The starting design was an 88-residue minibinder against a bacterial DUF45 domain-containing protein, of which the sequence shown may be one domain. All structures and binding outcomes described here came from computation, not measurement.

Target: MLQSLLKTEIIRLLPKWEKITDLHPTSWQTKYMTFRWGTCNTKIGKIWFNVQLAKRTPECLEYVILHELIHLIEKSHNERFVSFMDKYMPMWR

Starting design: MTEEERNYAAFVAAMSEREFEIALDRSEAFAAELGGRPSFDDQVVFFDRLSRELGLGVSPAEVRAFARSVFDEFEGSRALSEGKLRFQ

The binder's helix 2 lay across the target's strand residues Lys31, Thr39, Asn41, Lys46 and Trp48 and the loop from Met33 to Trp37. Helix 4 met the same loop and reached target Tyr63, while the binder's tail touched target Tyr63 and Trp92. Helix 1 rested against target Lys43 and Lys75. Each mutant was made from, and compared with, the best design so far, called the parent.

## Mutant 1

Consider Leu80→Glu and Ser81→Asp, in helix 4: they were predicted to hurt binding severely. Leu80 had packed against target Trp37 and Tyr63, and Ser81 had hydrogen-bonded to Trp37. Neither acidic replacement kept a steady contact, and binder Ser77 lost part of its hold on the target loop. This aromatic patch probably offered little to offset burying carboxylates.

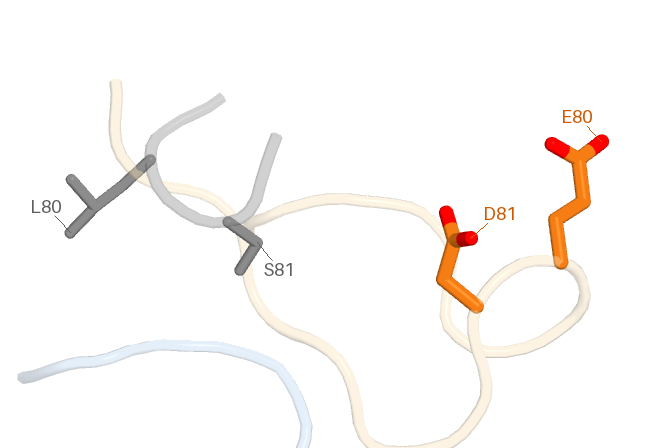
Leu80→Glu and Ser81→Asp, with old side chains gray and new ones orange; target residues, blue in the close-ups, are too distant to appear here. In every panel, a dashed line is a polar contact in that particular model; the discussion ignores those that don't recur across predictions.

## Mutant 2

Glu28→His in helix 2, Arg37→Ile in the following loop and Val70→Tyr in helix 4 were together a large predicted loss. Glu28 had formed a salt bridge with target Arg36 and hydrogen bonds to the backbone of target Thr34 and Phe35. Binder Arg37 had leaned on Phe35, and Val70 had grazed Arg36. The mutant could not be placed reliably, so the lost carboxylate was only a plausible cause.

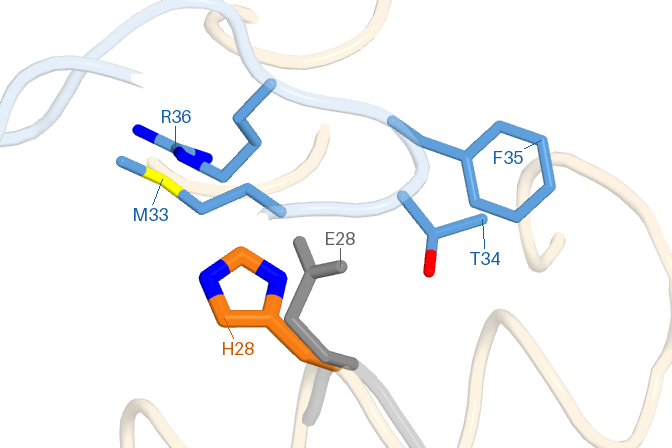
Glu28→His beside target Met33, Thr34, Phe35 and Arg36.

## Mutant 3

In comparison to the parent, the binder carrying Leu24→Ile, Glu28→Asn and Glu73→Lys showed a large loss of predicted affinity. No trustworthy complex emerged. Leu24, in helix 2, had nestled among target Lys31, Arg36, Thr39 and Trp48, while Glu28 and helix 4's Glu73 had both paired with Arg36. Neutralizing one acid and reversing the other's charge probably made the binder inhospitable to that arginine.

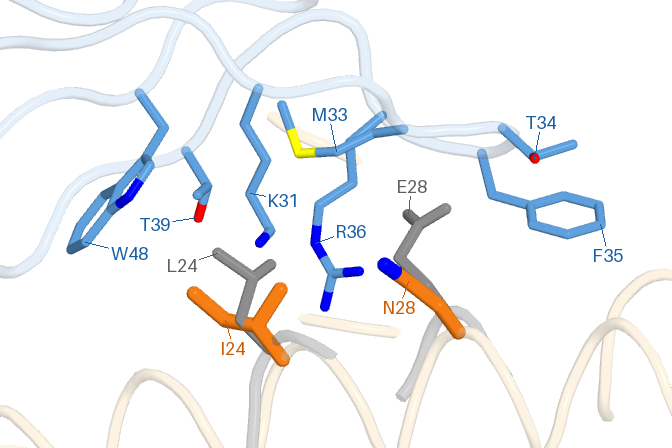
Leu24→Ile and Glu28→Asn, overlaid on the parent's pose near target Lys31, Met33 to Arg36, Thr39 and Trp48.

## Mutant 4

Introducing Glu17→Asp in helix 2 and Gly76→Tyr in helix 4 raised predicted binding. Asp17 touched target Ile44 as the glutamate had. Gly76 had made no steady contact, whereas the tyrosine packed against target His67 and His77, although binder Ala13 lost its backbone hydrogen bond to target Lys43. The added ring was the likelier source of the gain, but was not tested alone. This mutant became the parent.

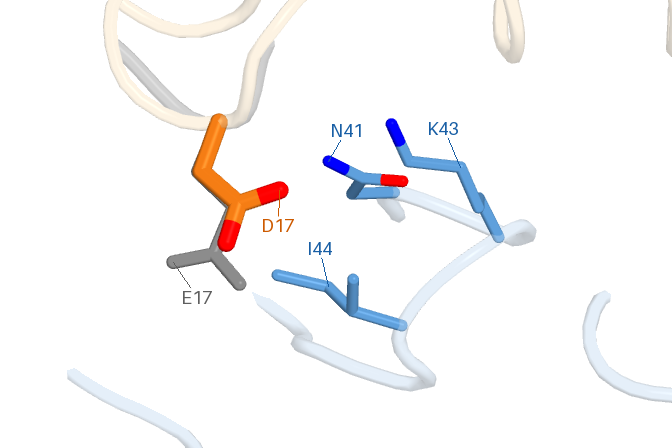
Glu17→Asp beside target Asn41, Lys43 and Ile44.

## Mutant 5

Next came Leu24→Thr, Glu73→Tyr and Tyr76→Phe, which were predicted to hurt binding badly. The model found no dependable arrangement. Threonine offered less nonpolar surface to target Trp48 and its neighbors, tyrosine could not reproduce Glu73's salt bridge with target Arg36, and phenylalanine removed the hydroxyl from the ring beside the target's histidines. Their separate effects remained unresolved.

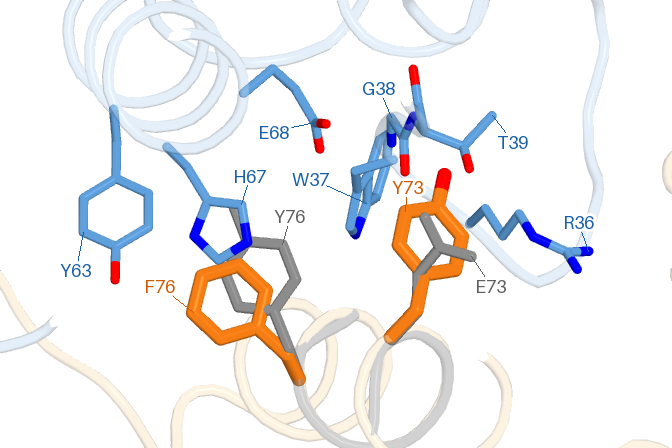
Glu73→Tyr and Tyr76→Phe, overlaid on the parent's pose near target Arg36 to Thr39, Tyr63, His67 and Glu68.

## Mutant 6

Ser27→Ile in helix 2, Ser77→Asn in helix 4 and Lys84→Phe in the tail were a large loss for predicted binding. Ile27 gave up the serine's hydrogen bond to target Arg36, and Glu28's salt bridge to that arginine disappeared too. Asn77 retained only part of the serine's hydrogen bonding with target Trp37. Phe84 added packing on target Trp37, Cys60 and Val64, apparently too little to offset the disturbance around Arg36.

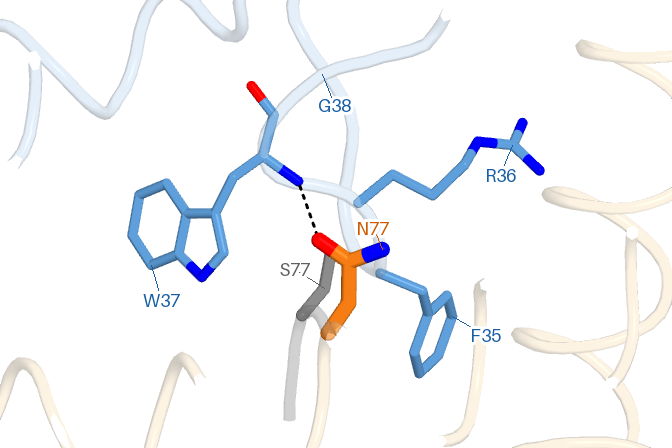
Ser77→Asn beside target Phe35, Arg36, Trp37 and Gly38.

## Mutant 7

Relative to the parent, the binder carrying Phe74→Tyr and Phe87→Tyr showed essentially no change in predicted affinity. In helix 4, Tyr74 preserved the packing against target Phe35 and Arg36. In the tail, Tyr87 left target Tyr63 and merely brushed target Glu59, Met91 and Trp92. Both added hydroxyls seemed tolerable, but the parent was kept.

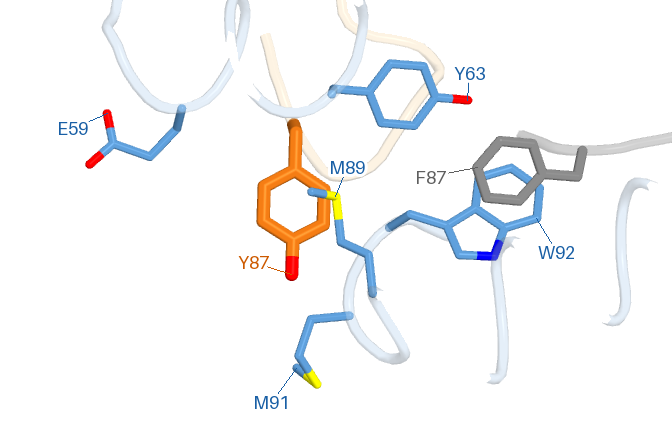
Phe87→Tyr near target Glu59, Tyr63, Met89, Met91 and Trp92, with the parent overlaid on the new pose.

## Mutant 8

Introducing Ser77→Asn, Ala79→Arg and Lys84→Phe left predicted binding about the same. Asn77 lay against target Arg36 and Trp37, Phe84 again reached target Trp37, Cys60 and Val64, and Arg79 in helix 4 found no steady partner. The parent stayed. This mutant differed from mutant 6 only in retaining Ser27 and adding Arg79, which implicated Ser27→Ile in the earlier loss.

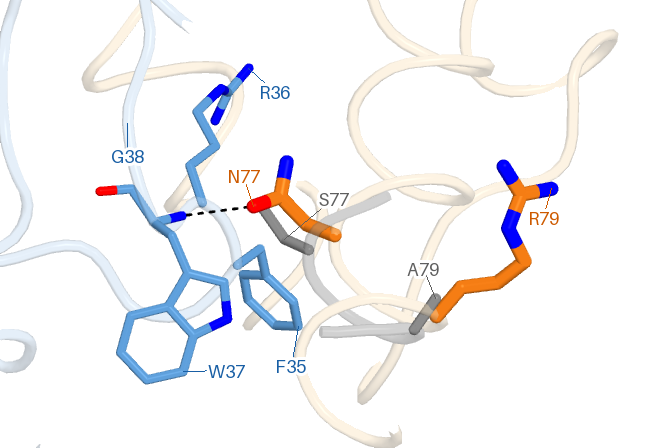
Ser77→Asn and Ala79→Arg, with target Phe35 to Gly38.

## Mutant 9

Consider Ser27→Ile and Lys84→Phe as a pair: they were predicted to hurt binding. Phe84 packed on target Trp37, Arg56 and Cys60, but Ile27 again scarcely reached target Arg36, and Glu28 lost its contacts with target Phe35. A branched hydrocarbon could not replace the serine's hydrogen bond, which probably helped organize this part of the interface.

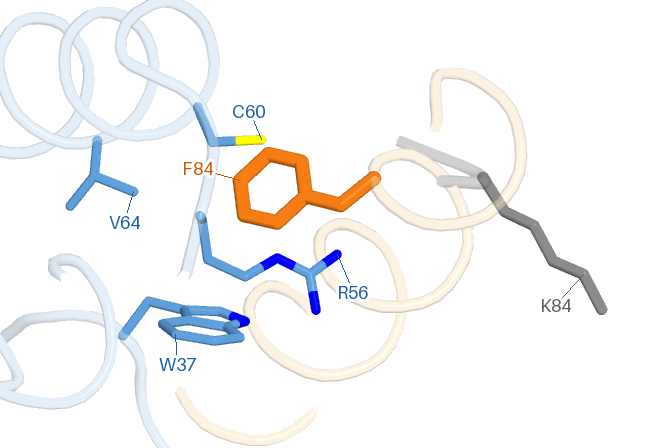
Lys84→Phe near target Trp37, Arg56, Cys60 and Val64, with the parent overlaid on the new pose.

## Mutant 10

Asp42→Glu in helix 3, combined with Ser77→Asn, was a predicted loss for binding. Position 42 had no steady target contact in either form, and Asn77 sat as in mutant 8. Packing was lost between binder Glu73 and target Thr39, and between binder Leu85 and target Tyr63. These small shifts did not clearly explain the result.

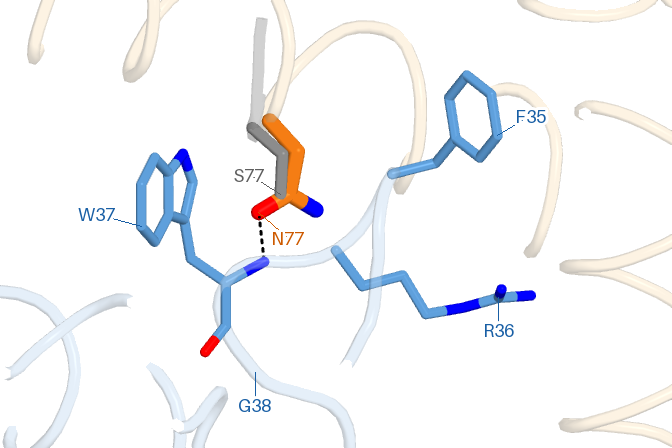
Ser77→Asn with the target's Phe35 to Gly38 segment.

## Mutant 11

Compared with the parent, the binder carrying Glu5→Tyr in helix 1 and Asp72→Trp in helix 4 showed a large drop in computed affinity. Tyr5 removed a like-charge encounter with target Glu74 and packed on target Lys75. Trp72, like the aspartate, only skimmed target His77. The contacts did not account for so large a loss.

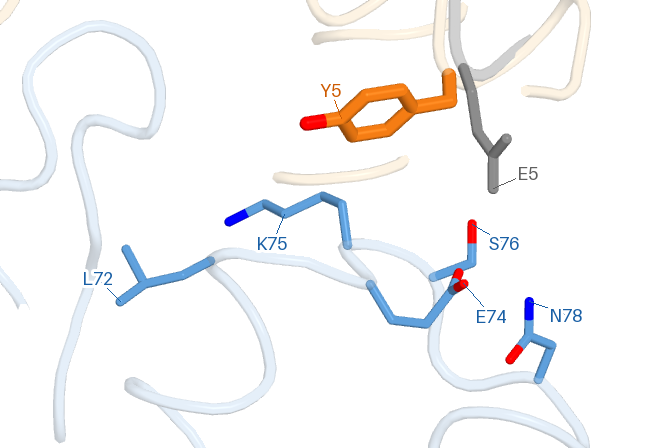
Glu5→Tyr near target Leu72, Glu74, Lys75, Ser76 and Asn78.

## Mutant 12

Introducing Phe20→Tyr, Ser27→Val and Glu28→Asp, all in helix 2, lowered predicted binding. Tyr20 remained against target Asn41 and Trp48 and hydrogen-bonded to the backbone of target Cys40. Val27 lost the hydrogen bond to target Arg36, and the shorter Asp28 lost both the salt bridge and the contacts with target Phe35. Charge alone was apparently insufficient at position 28 without glutamate's reach.

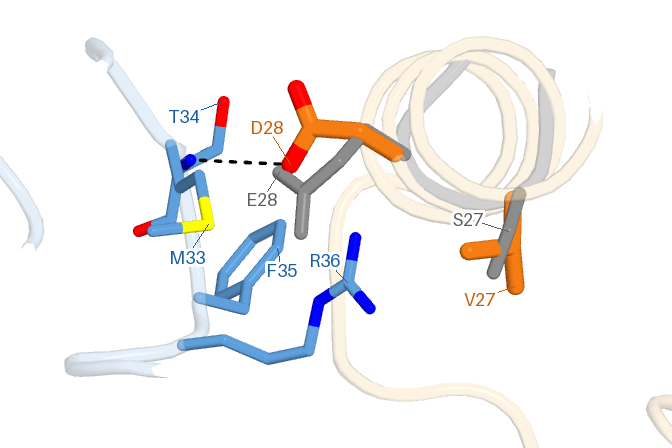
Glu28→Asp and Ser27→Val beside target Met33 to Arg36.

## Mutant 13

Next came Phe40→Leu and Gln43→Trp in helix 3, with Ser77→Asn; they were predicted to help binding. Neither helix 3 position steadily touched the target, and Asn77 kept a hydrogen bond to the backbone of target Trp37. Elsewhere, binder Ala32 gained packing on target Phe35, and binder Asp72 and Tyr76 gained hydrogen bonds to target His77 and Tyr63, respectively.

Since Asn77 had also appeared in neutral and weaker mutants, helix 3 may have contributed by adjusting the binder's own packing, though no change was isolated. All three were carried into the new parent.

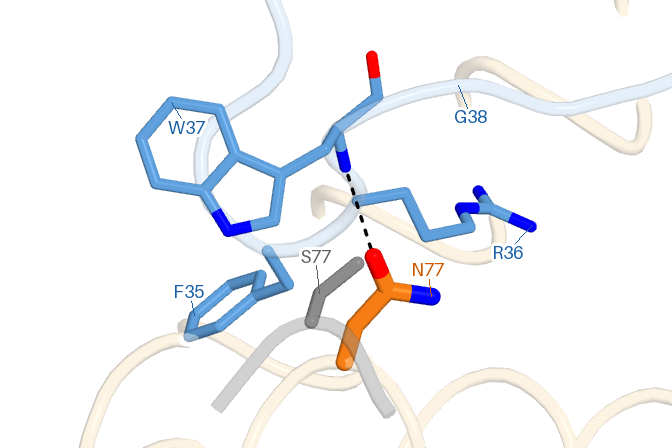
Ser77→Asn next to target Phe35, Arg36, Trp37 and Gly38.

## Mutant 14

Glu21→Ala in helix 2 and Arg86→Met in the tail were a large predicted loss, with no reliably modelled complex. Glu21 had formed a salt bridge with target Lys46 and packed on target Trp48. Arg86 had lain along target Met91 to Arg93, hydrogen-bonding to their backbone. Neither nonpolar replacement could supply those polar interactions, so either might have been responsible.

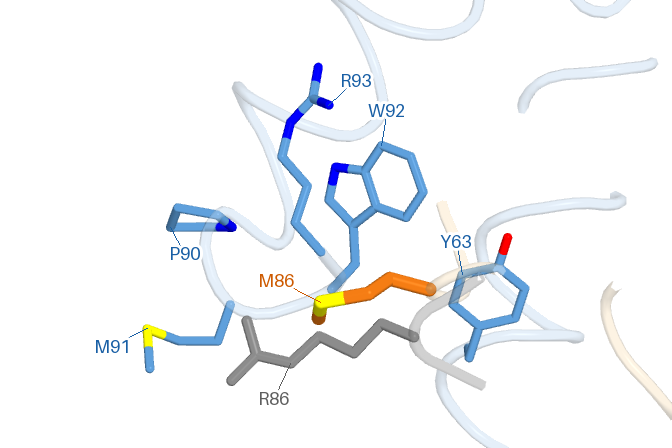
Arg86→Met, overlaid on the parent's pose near target Tyr63 and Pro90 to Arg93.

## Mutant 15

In comparison to the parent, the binder carrying Ala31→Gln in helix 2 and Phe74→Tyr showed a large loss of predicted affinity. Both residues still packed on target Phe35, and Tyr74 added a hydrogen bond to target Arg36. However, binder Leu24 and Ser27 lost their hydrogen bonds to Arg36, and Leu24 left target Trp48. Because Tyr74 had been tolerated in mutant 7, the bulkier Gln31 was the stronger suspect, although the parent had since changed.

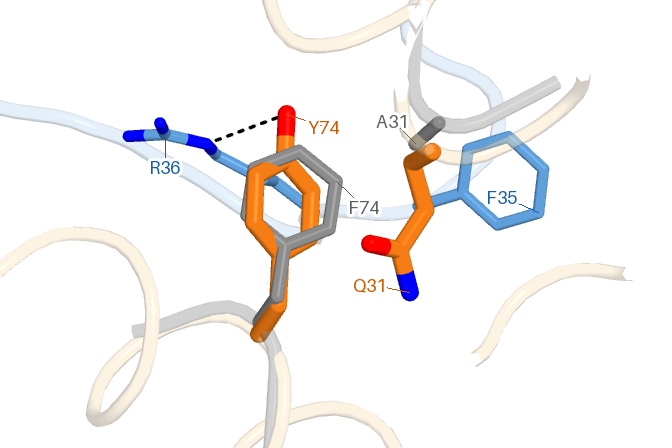
Phe74→Tyr and Ala31→Gln beside target Phe35 and Arg36.

## Mutant 16

Introducing Asn77→Asp and Phe87→Leu left predicted binding roughly intact. Asp77 preserved the hydrogen bond to the backbone of target Trp37. Phe87 had packed on target Trp37, Cys60, Tyr63 and Val64, whereas Leu87 kept Tyr63 and shifted toward target Trp92 and Arg93. The tail seemed able to settle in more than one way. The parent was retained.

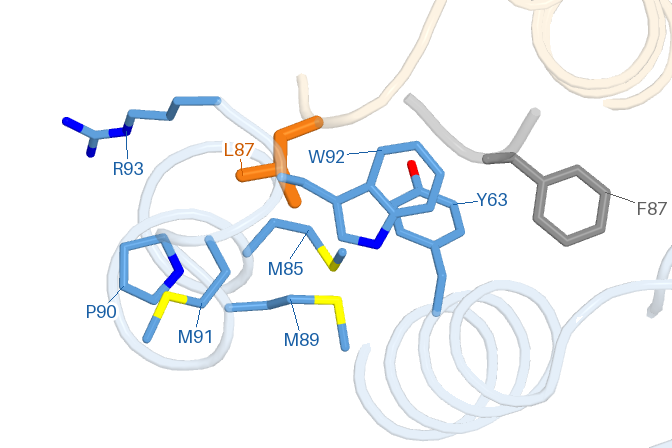
Phe87→Leu near target Tyr63, Met85 and Met89 to Arg93, with the parent overlaid on the new pose.

## Mutant 17

Consider Phe20→Trp and Asp72→Asn: they were predicted to hurt binding. Trp20 kept the contacts with target Cys40, Asn41 and Trp48, but nearby Glu21 lost its salt bridge to target Lys46, and Leu24 lost its packing on Trp48. Asn72 abandoned the aspartate's hydrogen bonds to target His77. Crowding by the larger ring, removal of the charge, or both could have contributed.

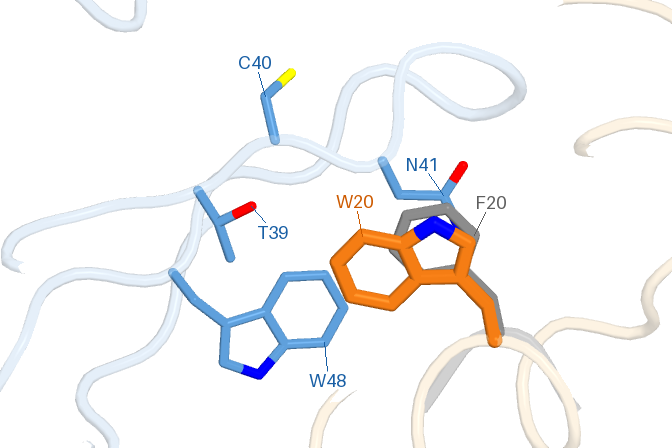
Phe20→Trp beside target Thr39, Cys40, Asn41 and Trp48.

## Final design and target preferences

The best design was mutant 13, carrying Glu17→Asp, Phe40→Leu, Gln43→Trp, Gly76→Tyr and Ser77→Asn. It was predicted to bind far better than the starting design, with a confidently modelled interface.

Final design: MTEEERNYAAFVAAMSDREFEIALDRSEAFAAELGGRPSLDDWVVFFDRLSRELGLGVSPAEVRAFARSVFDEFEYNRALSEGKLRFQ

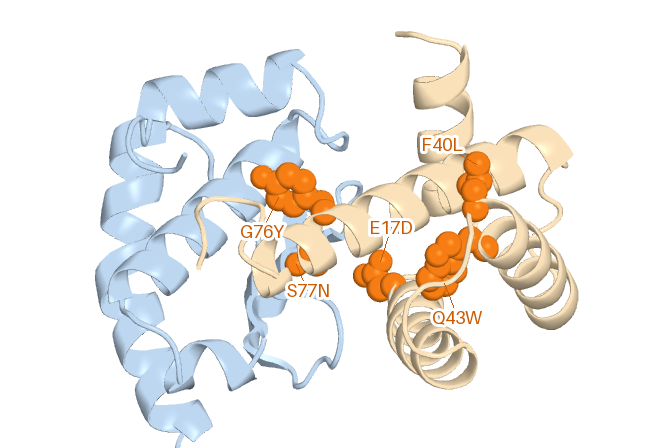
The final complex, with the target pale blue, the binder pale orange and side chains that differ from the start as orange spheres.

Because changes were tested in groups, the preferences of single positions were inferences. Above all, the predictions favored a polar surround for target Arg36: full-length glutamates at binder positions 28 and 73, and a small hydrogen-bonding serine at 27. Every mutant altering one of these fared worse.

They also favored nonpolar packing around that center, with Phe20 and Leu24 against target Trp48, a small Ala31 and an aromatic residue at 74 against target Phe35, and Leu80 against target Trp37 and Tyr63. Tyr76 extended the interface to the target's histidines. At the edges, the favored design paired Glu21 with target Lys46, Asp72 with target His77, and Arg86 with the backbone at the end of the target chain.

Position 77 accommodated serine, asparagine or aspartate, and position 87 phenylalanine, tyrosine or leucine. The predictions argued against acids at 80 and 81 together, branched hydrophobic residues at 27, a shortened or neutral side chain at 28, and probably extra bulk at 31. New peripheral packing, such as that of Phe84, brought no predicted gain in the combinations tried and did not make up for a weakened hold on target Arg36.